# A nanobody against an AlpA family phage regulatory protein

The target was an AlpA family phage regulatory protein from Methylococcaceae.

Target sequence: MKQFFPSTIQFRKLPDVKESTGDSRTTHYRKIQDGLMTRPVSRGGGRVAWPGYEIDAINRARVSGFRDEAIKDLVTKLHELRSLETWA

Starting nanobody, numbered sequentially along the chain: QVQLVESGGGPVEAGGSLRLSCAASGRTTSIFAMAWFRQAPGKEREFLSVLYLVTLETSIADSVKGRFTMSRDPAKITVYLQMNGLKPEDTAVYYCAASRRKLLENPDDPSQYDDWGQGTQVTVSS

Predicted structure:
């Protein structure tokens, strides 16, 4: 597989995501509302997590100087990569 | 629809440098990779470099490794090809291409790219 898909998918729960981004819980969920962070994935039983590679992709873009409009575009692409057709 | 416009080509002396740009417009959320190819007279299109728009990773062809680098503008869907140490053999039309494939397995295969620019001429004199 090319660079878009890691060989494994590791879920990060909110404490690990907050450590990775440096954002508070409130800021994290505000970013989701604003299209600046991906929506969580259900782990069953009301639990949620984020694919680690999505957090890393957004972090790398921010380190590269990406501004909010470019981050929103990236988040859209990350959501599209979640589709079943992508993994089939 | 995605439109690709290359710029920055032209004449340059051997040993010189050029920076090519490719601006993407239209439904840019639909593309997942952008690449540079070139075509010298009488030859097939040659893969030079690809940038994956999600991971920001790049790959560069061995024939130009160490001389050419690819990068992306942090504000817009524009990619660059920085070309250093130019040689007469680098004379070609340089093309920008984009792929809507979420899984681009063979980036060196021109058939895997859906949108192409019109090309920009680079002419290296000795």

All structures and binding outcomes here came from computation, and none was measured.

## CDR2 position 55 and the CDR3 loop

The first mutant changed the binder's threonine 55 to phenylalanine, at a CDR2 position that touched only the target's Phe4. Its predicted binding was stronger than that of the starting design, and it became the template, the design on which further edits were made. The ring kept the contact with Phe4 and reached the target's Pro6, Tyr53, Ala57 and Leu81. It probably filled a hydrophobic pocket that threonine was too small to occupy.

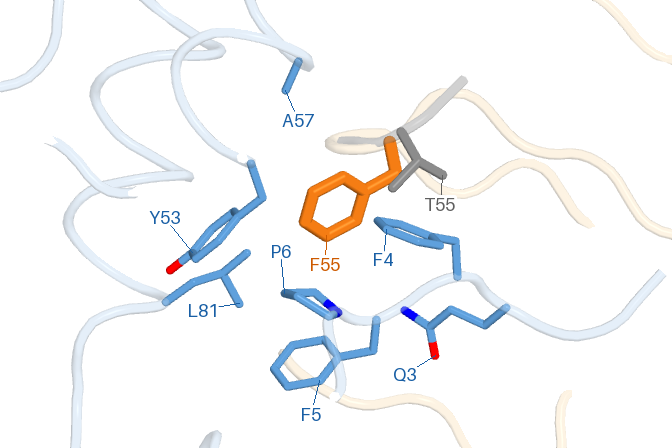
Threonine 55 to phenylalanine beside the target's Phe4, Pro6, Tyr53, Ala57 and Leu81, with the old side chain gray, the new one orange and target residues blue. The close-ups each come from a single predicted structure, whose polar contacts are dashed; a bond that most other predictions lack is treated as absent in the text.

In CDR3, the edit glutamate 105 to arginine replaced a residue with no steady target contact. Relative to the template, predicted binding persisted unchanged, and the edit was left behind. Arginine found no steady partner either, which likely explained why reversing the charge mattered so little.

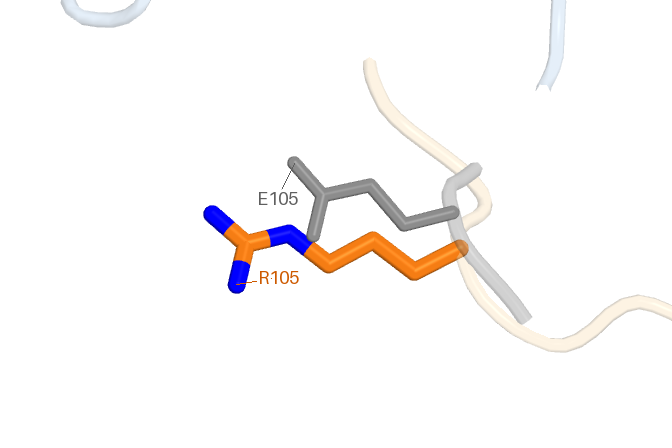
Glutamate 105 to arginine, with no target residue close enough to be drawn.

Nearby, the binder's leucine 103, which rested against the target's Phe5, was changed to arginine. This mutant's modelled binding outperformed the template's, so it became the new template. Arg103 still lay against Phe5, and it also touched the target's Thr86 and hydrogen-bonded to that residue's backbone. Its long side chain may have suited the spot by offering both a nonpolar stem and a polar tip.

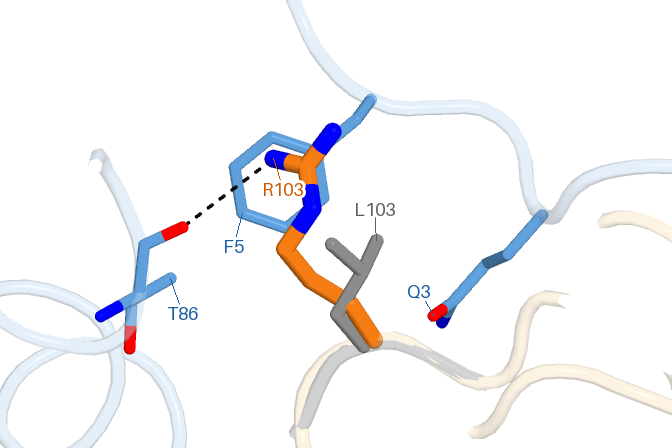
Leucine 103 to arginine, shown with the target's Gln3, Phe5 and Thr86.

Back in CDR2, phenylalanine 55 to isoleucine replaced a ring that now contacted the target's Phe5, Pro6, Tyr53, Ala57 and Leu81. The predicted verdict was a greatly impaired binder, and Phe55 stayed. Isoleucine touched only the target's Phe4. Hydrophobicity alone was apparently not enough, since this shorter, branched side chain did not span the pocket.

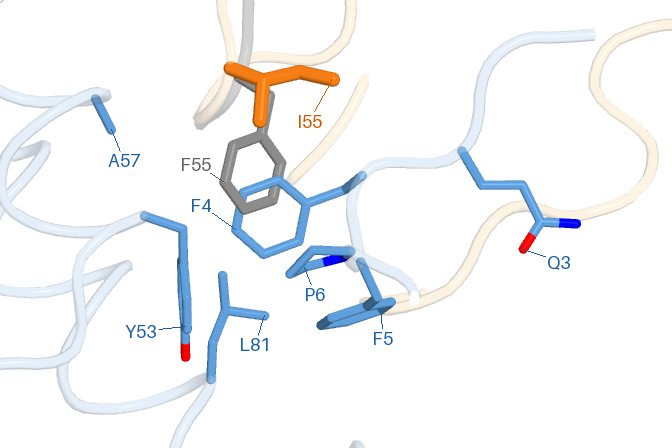
Phenylalanine 55 to isoleucine among the target's Phe4, Phe5, Pro6, Tyr53, Ala57 and Leu81.

Phenylalanine 55 to aspartate put a small acid in place of the same ring and its nonpolar contacts. Computed against the template, the outcome was strongly negative for binding, and the edit was dropped. Asp55 lost all of the ring's contacts and made only a hydrogen bond from its backbone to the target's Arg60. It probably left the pocket unfilled while bringing a charge into surroundings ill suited to one.

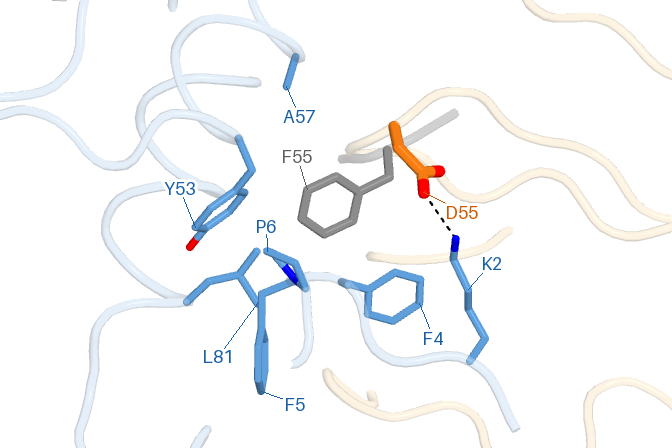
Phenylalanine 55 to aspartate, with the target's Phe4, Phe5, Pro6, Tyr53, Ala57 and Leu81.

Glutamate 105 to arginine was then tried on the template carrying Arg103, where the glutamate grazed the target's Met1 and Lys2. The prediction was no change from the template, which was kept. Arginine only brushed those residues and the target's Ala88, so position 105 again seemed too peripheral for its charge to count.

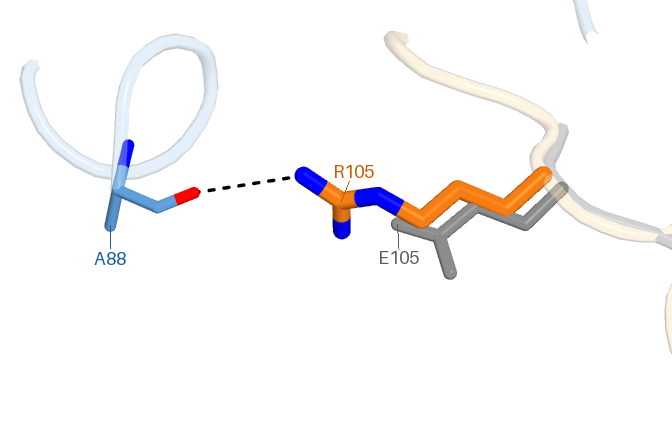
Glutamate 105 to arginine near the target's Ala88.

Phenylalanine 55 to tyrosine added a hydroxyl to the ring that lay against the target's Phe5, Pro6, Tyr53, Ala57 and Leu81. This mutant's predicted binding was weaker than the template's, and it was set aside. Tyr55 touched the target's Phe4 and Ala57, and its backbone hydrogen-bonded to the target's Arg60, but the ring's other contacts were gone. The pocket may have had neither room nor a polar partner for the hydroxyl.

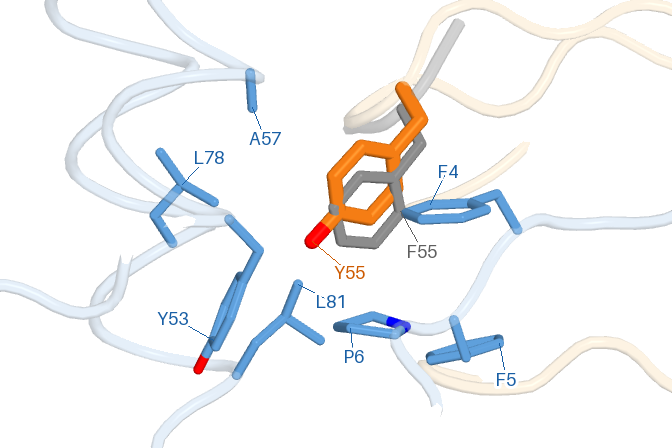
Phenylalanine 55 to tyrosine among the target's Phe4, Phe5, Pro6, Tyr53, Ala57, Leu78 and Leu81.

Phenylalanine 55 to leucine offered the same pocket another aliphatic side chain. Relative to the template, predicted binding deteriorated, so phenylalanine remained. Leu55 kept only Phe5 of the ring's target partners and gained the backbone hydrogen bond to Arg60. The loss was smaller than with isoleucine, perhaps because leucine branches farther from the backbone, as phenylalanine does.

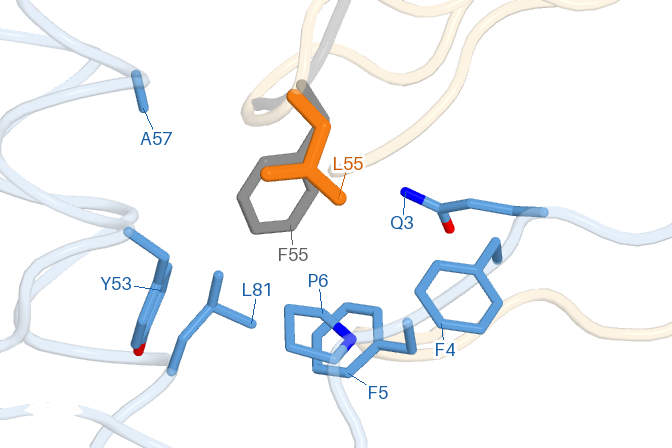
Phenylalanine 55 to leucine beside the target's Phe4, Phe5, Pro6, Tyr53, Ala57 and Leu81.

## Facing the target's N-terminus and its Lys77 helix

The CDR2 edit tyrosine 52 to asparagine removed a ring that leaned on the target's Gln3. The mutant's modelled binding surpassed the template's, and it was carried forward. Asn52 made only glancing contact with the target's Gln3 and Phe4, while the binder's Val50 came against Gln3 and its Leu104 lost a backbone hydrogen bond to that residue. These contacts did not explain the gain, although a smaller side chain may have let the target's N-terminal segment settle more easily.

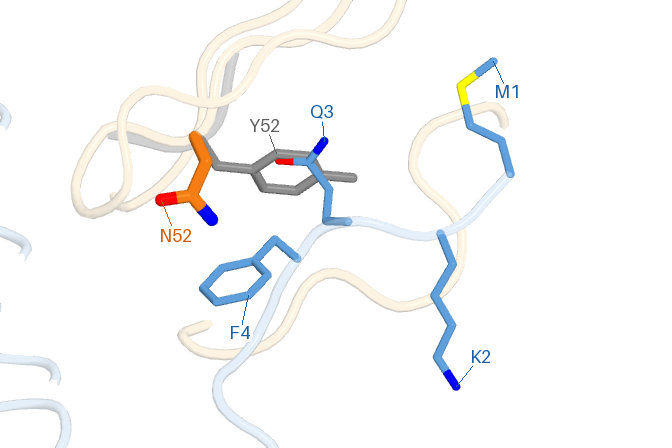
Tyrosine 52 to asparagine alongside the target's Met1, Lys2, Gln3 and Phe4.

A double mutant combined leucine 53 to glutamine with lysine 102 to valine. The binder's Leu53, in CDR2, had skimmed the target's Leu74 and Lys77. Its Lys102, in CDR3, had touched the target's Glu80 and Leu81, forming a salt bridge with Glu80 and a hydrogen bond to its backbone. The predicted verdict was an impaired binder, and neither edit was kept. Gln53 stayed as marginal as leucine, while Val102 touched the target's Leu81 and Thr86 but lost Glu80. Giving up polar contacts with no replacement was a plausible cause, though the two edits were not tested separately.

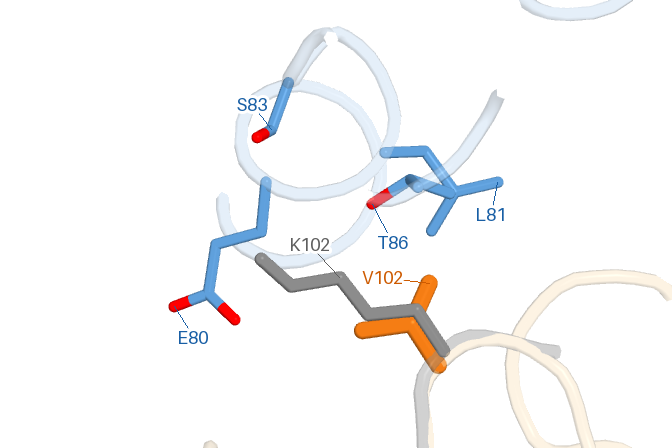
Lysine 102 to valine, with the target's Glu80, Leu81, Ser83 and Thr86.

Another pair, leucine 53 to aspartate and lysine 102 to histidine, replaced the same lightly engaged leucine and Glu80-bound lysine. Computed against the template, the outcome was positive for binding, and both edits entered the template. Asp53 formed a salt bridge with the target's Lys77. His102 gave up the salt bridge to the target's Glu80 but lay against Glu80, Leu81 and Thr86, hydrogen-bonding to Thr86. Meanwhile, the binder's Thr28 and Thr29 lost their backbone hydrogen bonds to Lys77, and its Arg72 came close to that like charge. The new polar pairings probably outweighed these costs, but neither edit could be credited alone.

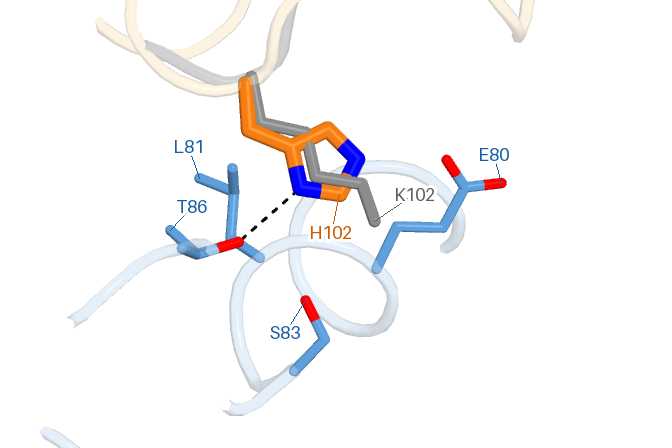
Lysine 102 to histidine, with the target's Glu80, Leu81, Ser83 and Thr86.

In CDR1, threonine 28 to aspartate changed a residue that by now had only faint contact with the target's Lys77. The prediction showed no change from the template, and threonine was retained. Aspartate likewise only grazed Lys77 and formed no salt bridge. An opposite charge in the neighborhood apparently added little without a close pairing.

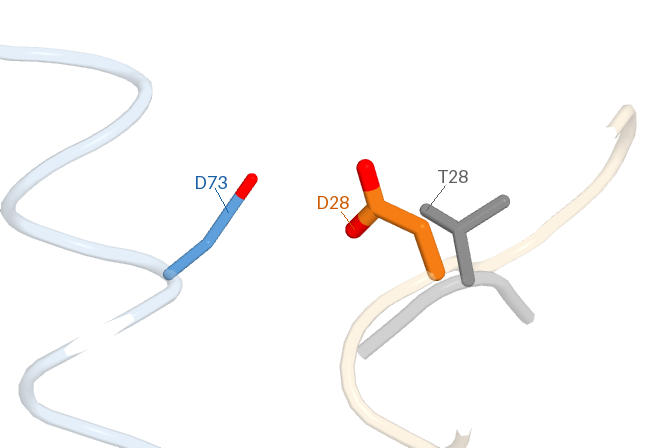
Threonine 28 to aspartate near the target's Asp73.

## The hydrophobic patch and its surroundings

The CDR2 edit leucine 56 to tyrosine enlarged a side chain nestled against the target's Arg60, Ala61 and Phe66. This mutant's predicted binding was weaker than the template's, so leucine stayed. Tyr56 kept those contacts, reached the target's Leu74 and hydrogen-bonded to Arg60 through its backbone, but the binder's Glu57 lost its salt bridge with Arg60. The bulkier ring may have disturbed that pairing at a cost the extra contacts did not repay.

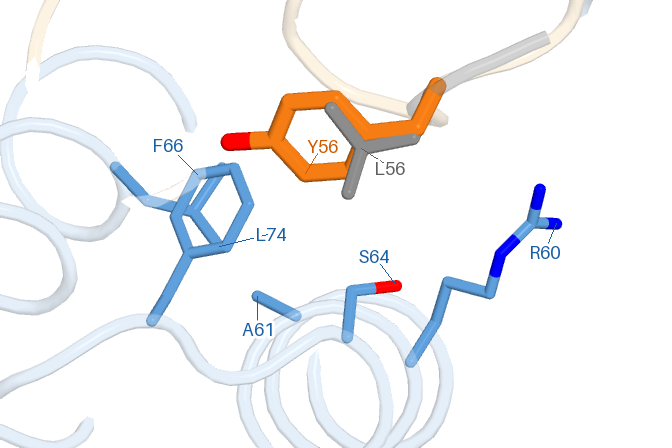
Leucine 56 to tyrosine among the target's Arg60, Ala61, Ser64, Phe66 and Leu74.

One mutant paired phenylalanine 55 to valine with arginine 103 to leucine. The binder's Phe55 had contacted the target's Phe4, Phe5, Pro6, Tyr53, Ala57 and Leu81, and its Arg103 had rested on Phe5 and Thr86. Modelled binding fell far short of the template's, and both edits were discarded. Val55 touched only Phe5, whereas Leu103 kept arginine's partners and added the target's Gln3 and Trp87. The emptied pocket was a likely cause, given the isoleucine result, but leucine had also been less favored than arginine at 103, so both edits may have contributed.

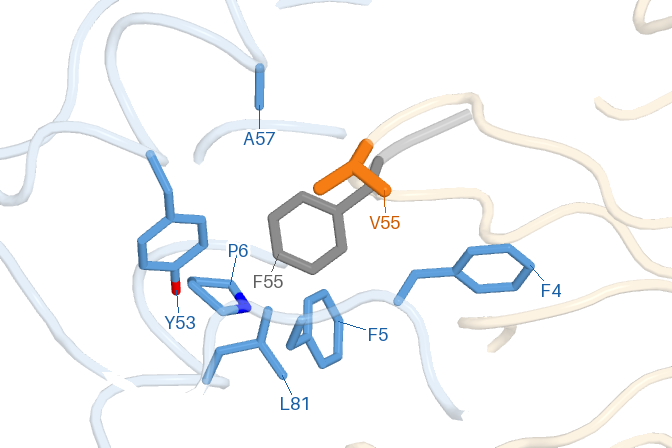
Phenylalanine 55 to valine beside the target's Phe4, Phe5, Pro6, Tyr53, Ala57 and Leu81.

## CDR3 beside the target's Met1

The binder's proline 107, which touched the target's Met1, was changed to alanine. The predicted verdict was an equivalent binder, and the template stood. Ala107 formed a backbone-to-backbone hydrogen bond with Met1, and the binder's Asp108 also bonded to the Met1 backbone. Chain ends are often mobile, which may be why these bonds brought no clear gain.

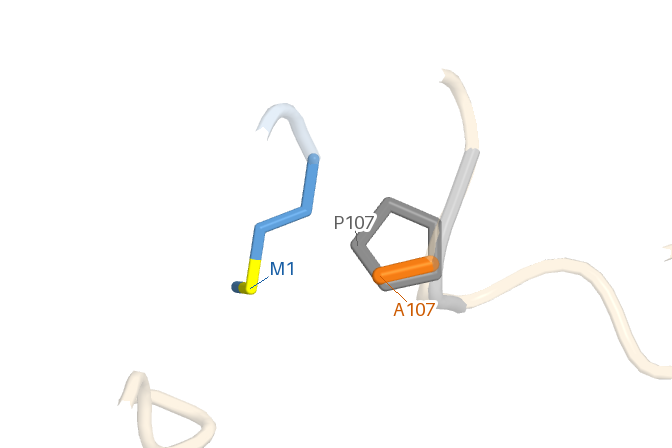
Proline 107 to alanine next to the target's Met1.

Proline 107 to serine placed a small polar residue at the same contact with the target's Met1. Computed against the template, the outcome was flat for binding, and proline was kept. The bonds seen with alanine reappeared, and the serine side chain added its own to the Met1 backbone. Again, hydrogen bonding to the target's very end seemed to be worth little.

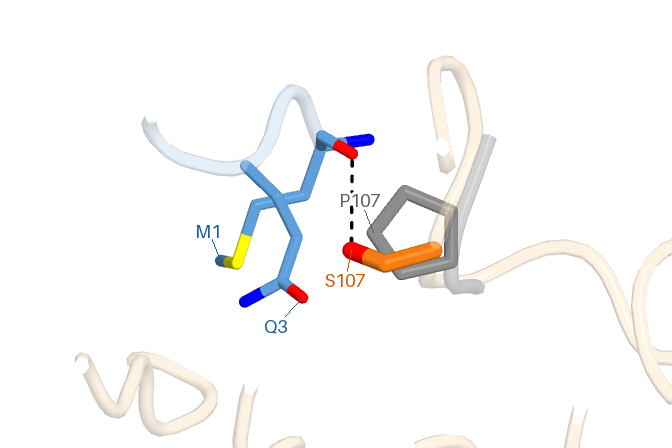
Proline 107 to serine, with the target's Met1 and Gln3.

## The resulting design

The best design carried tyrosine 52 to asparagine, leucine 53 to aspartate, threonine 55 to phenylalanine, lysine 102 to histidine and leucine 103 to arginine. It was predicted to bind far better than the starting nanobody, and its interface was modelled with confidence.

Final sequence: QVQLVESGGGPVEAGGSLRLSCAASGRTTSIFAMAWFRQAPGKEREFLSVLNDVFLETSIADSVKGRFTMSRDPAKITVYLQMNGLKPEDTAVYYCAASRRHRLENPDDPSQYDDWGQGTQVTVSS

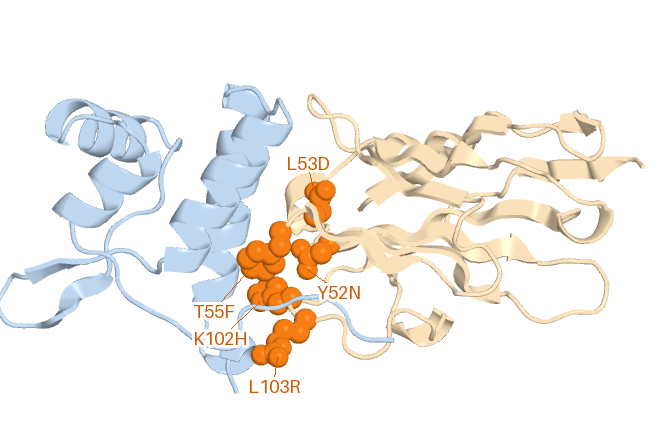
The whole final complex, with the target pale blue, the binder pale orange and the side chains that differ from the start as orange spheres.

## What the predictions favored on this target

The clearest preference was for phenylalanine at binder position 55, in the pocket formed by the target's Phe4, Phe5, Pro6, Tyr53, Ala57 and Leu81. Its binder neighbors extended the nonpolar contact, with Val54 against the target's Leu74, Lys77, Leu78 and Leu81, and Leu56 against Arg60, Ala61 and Phe66. In CDR1, Phe32 covered the target's Lys77, Glu80 and Leu81, although neither it nor Val54 was varied.

Around this core, the predictions favored polar residues: a small asparagine at binder position 52, arginine at 103 against the target's Phe5 and Thr86, and, as a pair, aspartate at 53 facing Lys77 with histidine at 102 facing Thr86. The salt bridge from the binder's Glu57 to the target's Arg60 also looked worth preserving.

The choices to avoid were smaller, charged or hydroxyl-bearing replacements for Phe55, tyrosine at 56, and glutamine at 53 combined with valine at 102. The edits tried at binder positions 28, 105 and 107 left predicted binding about the same, even where they added hydrogen bonds.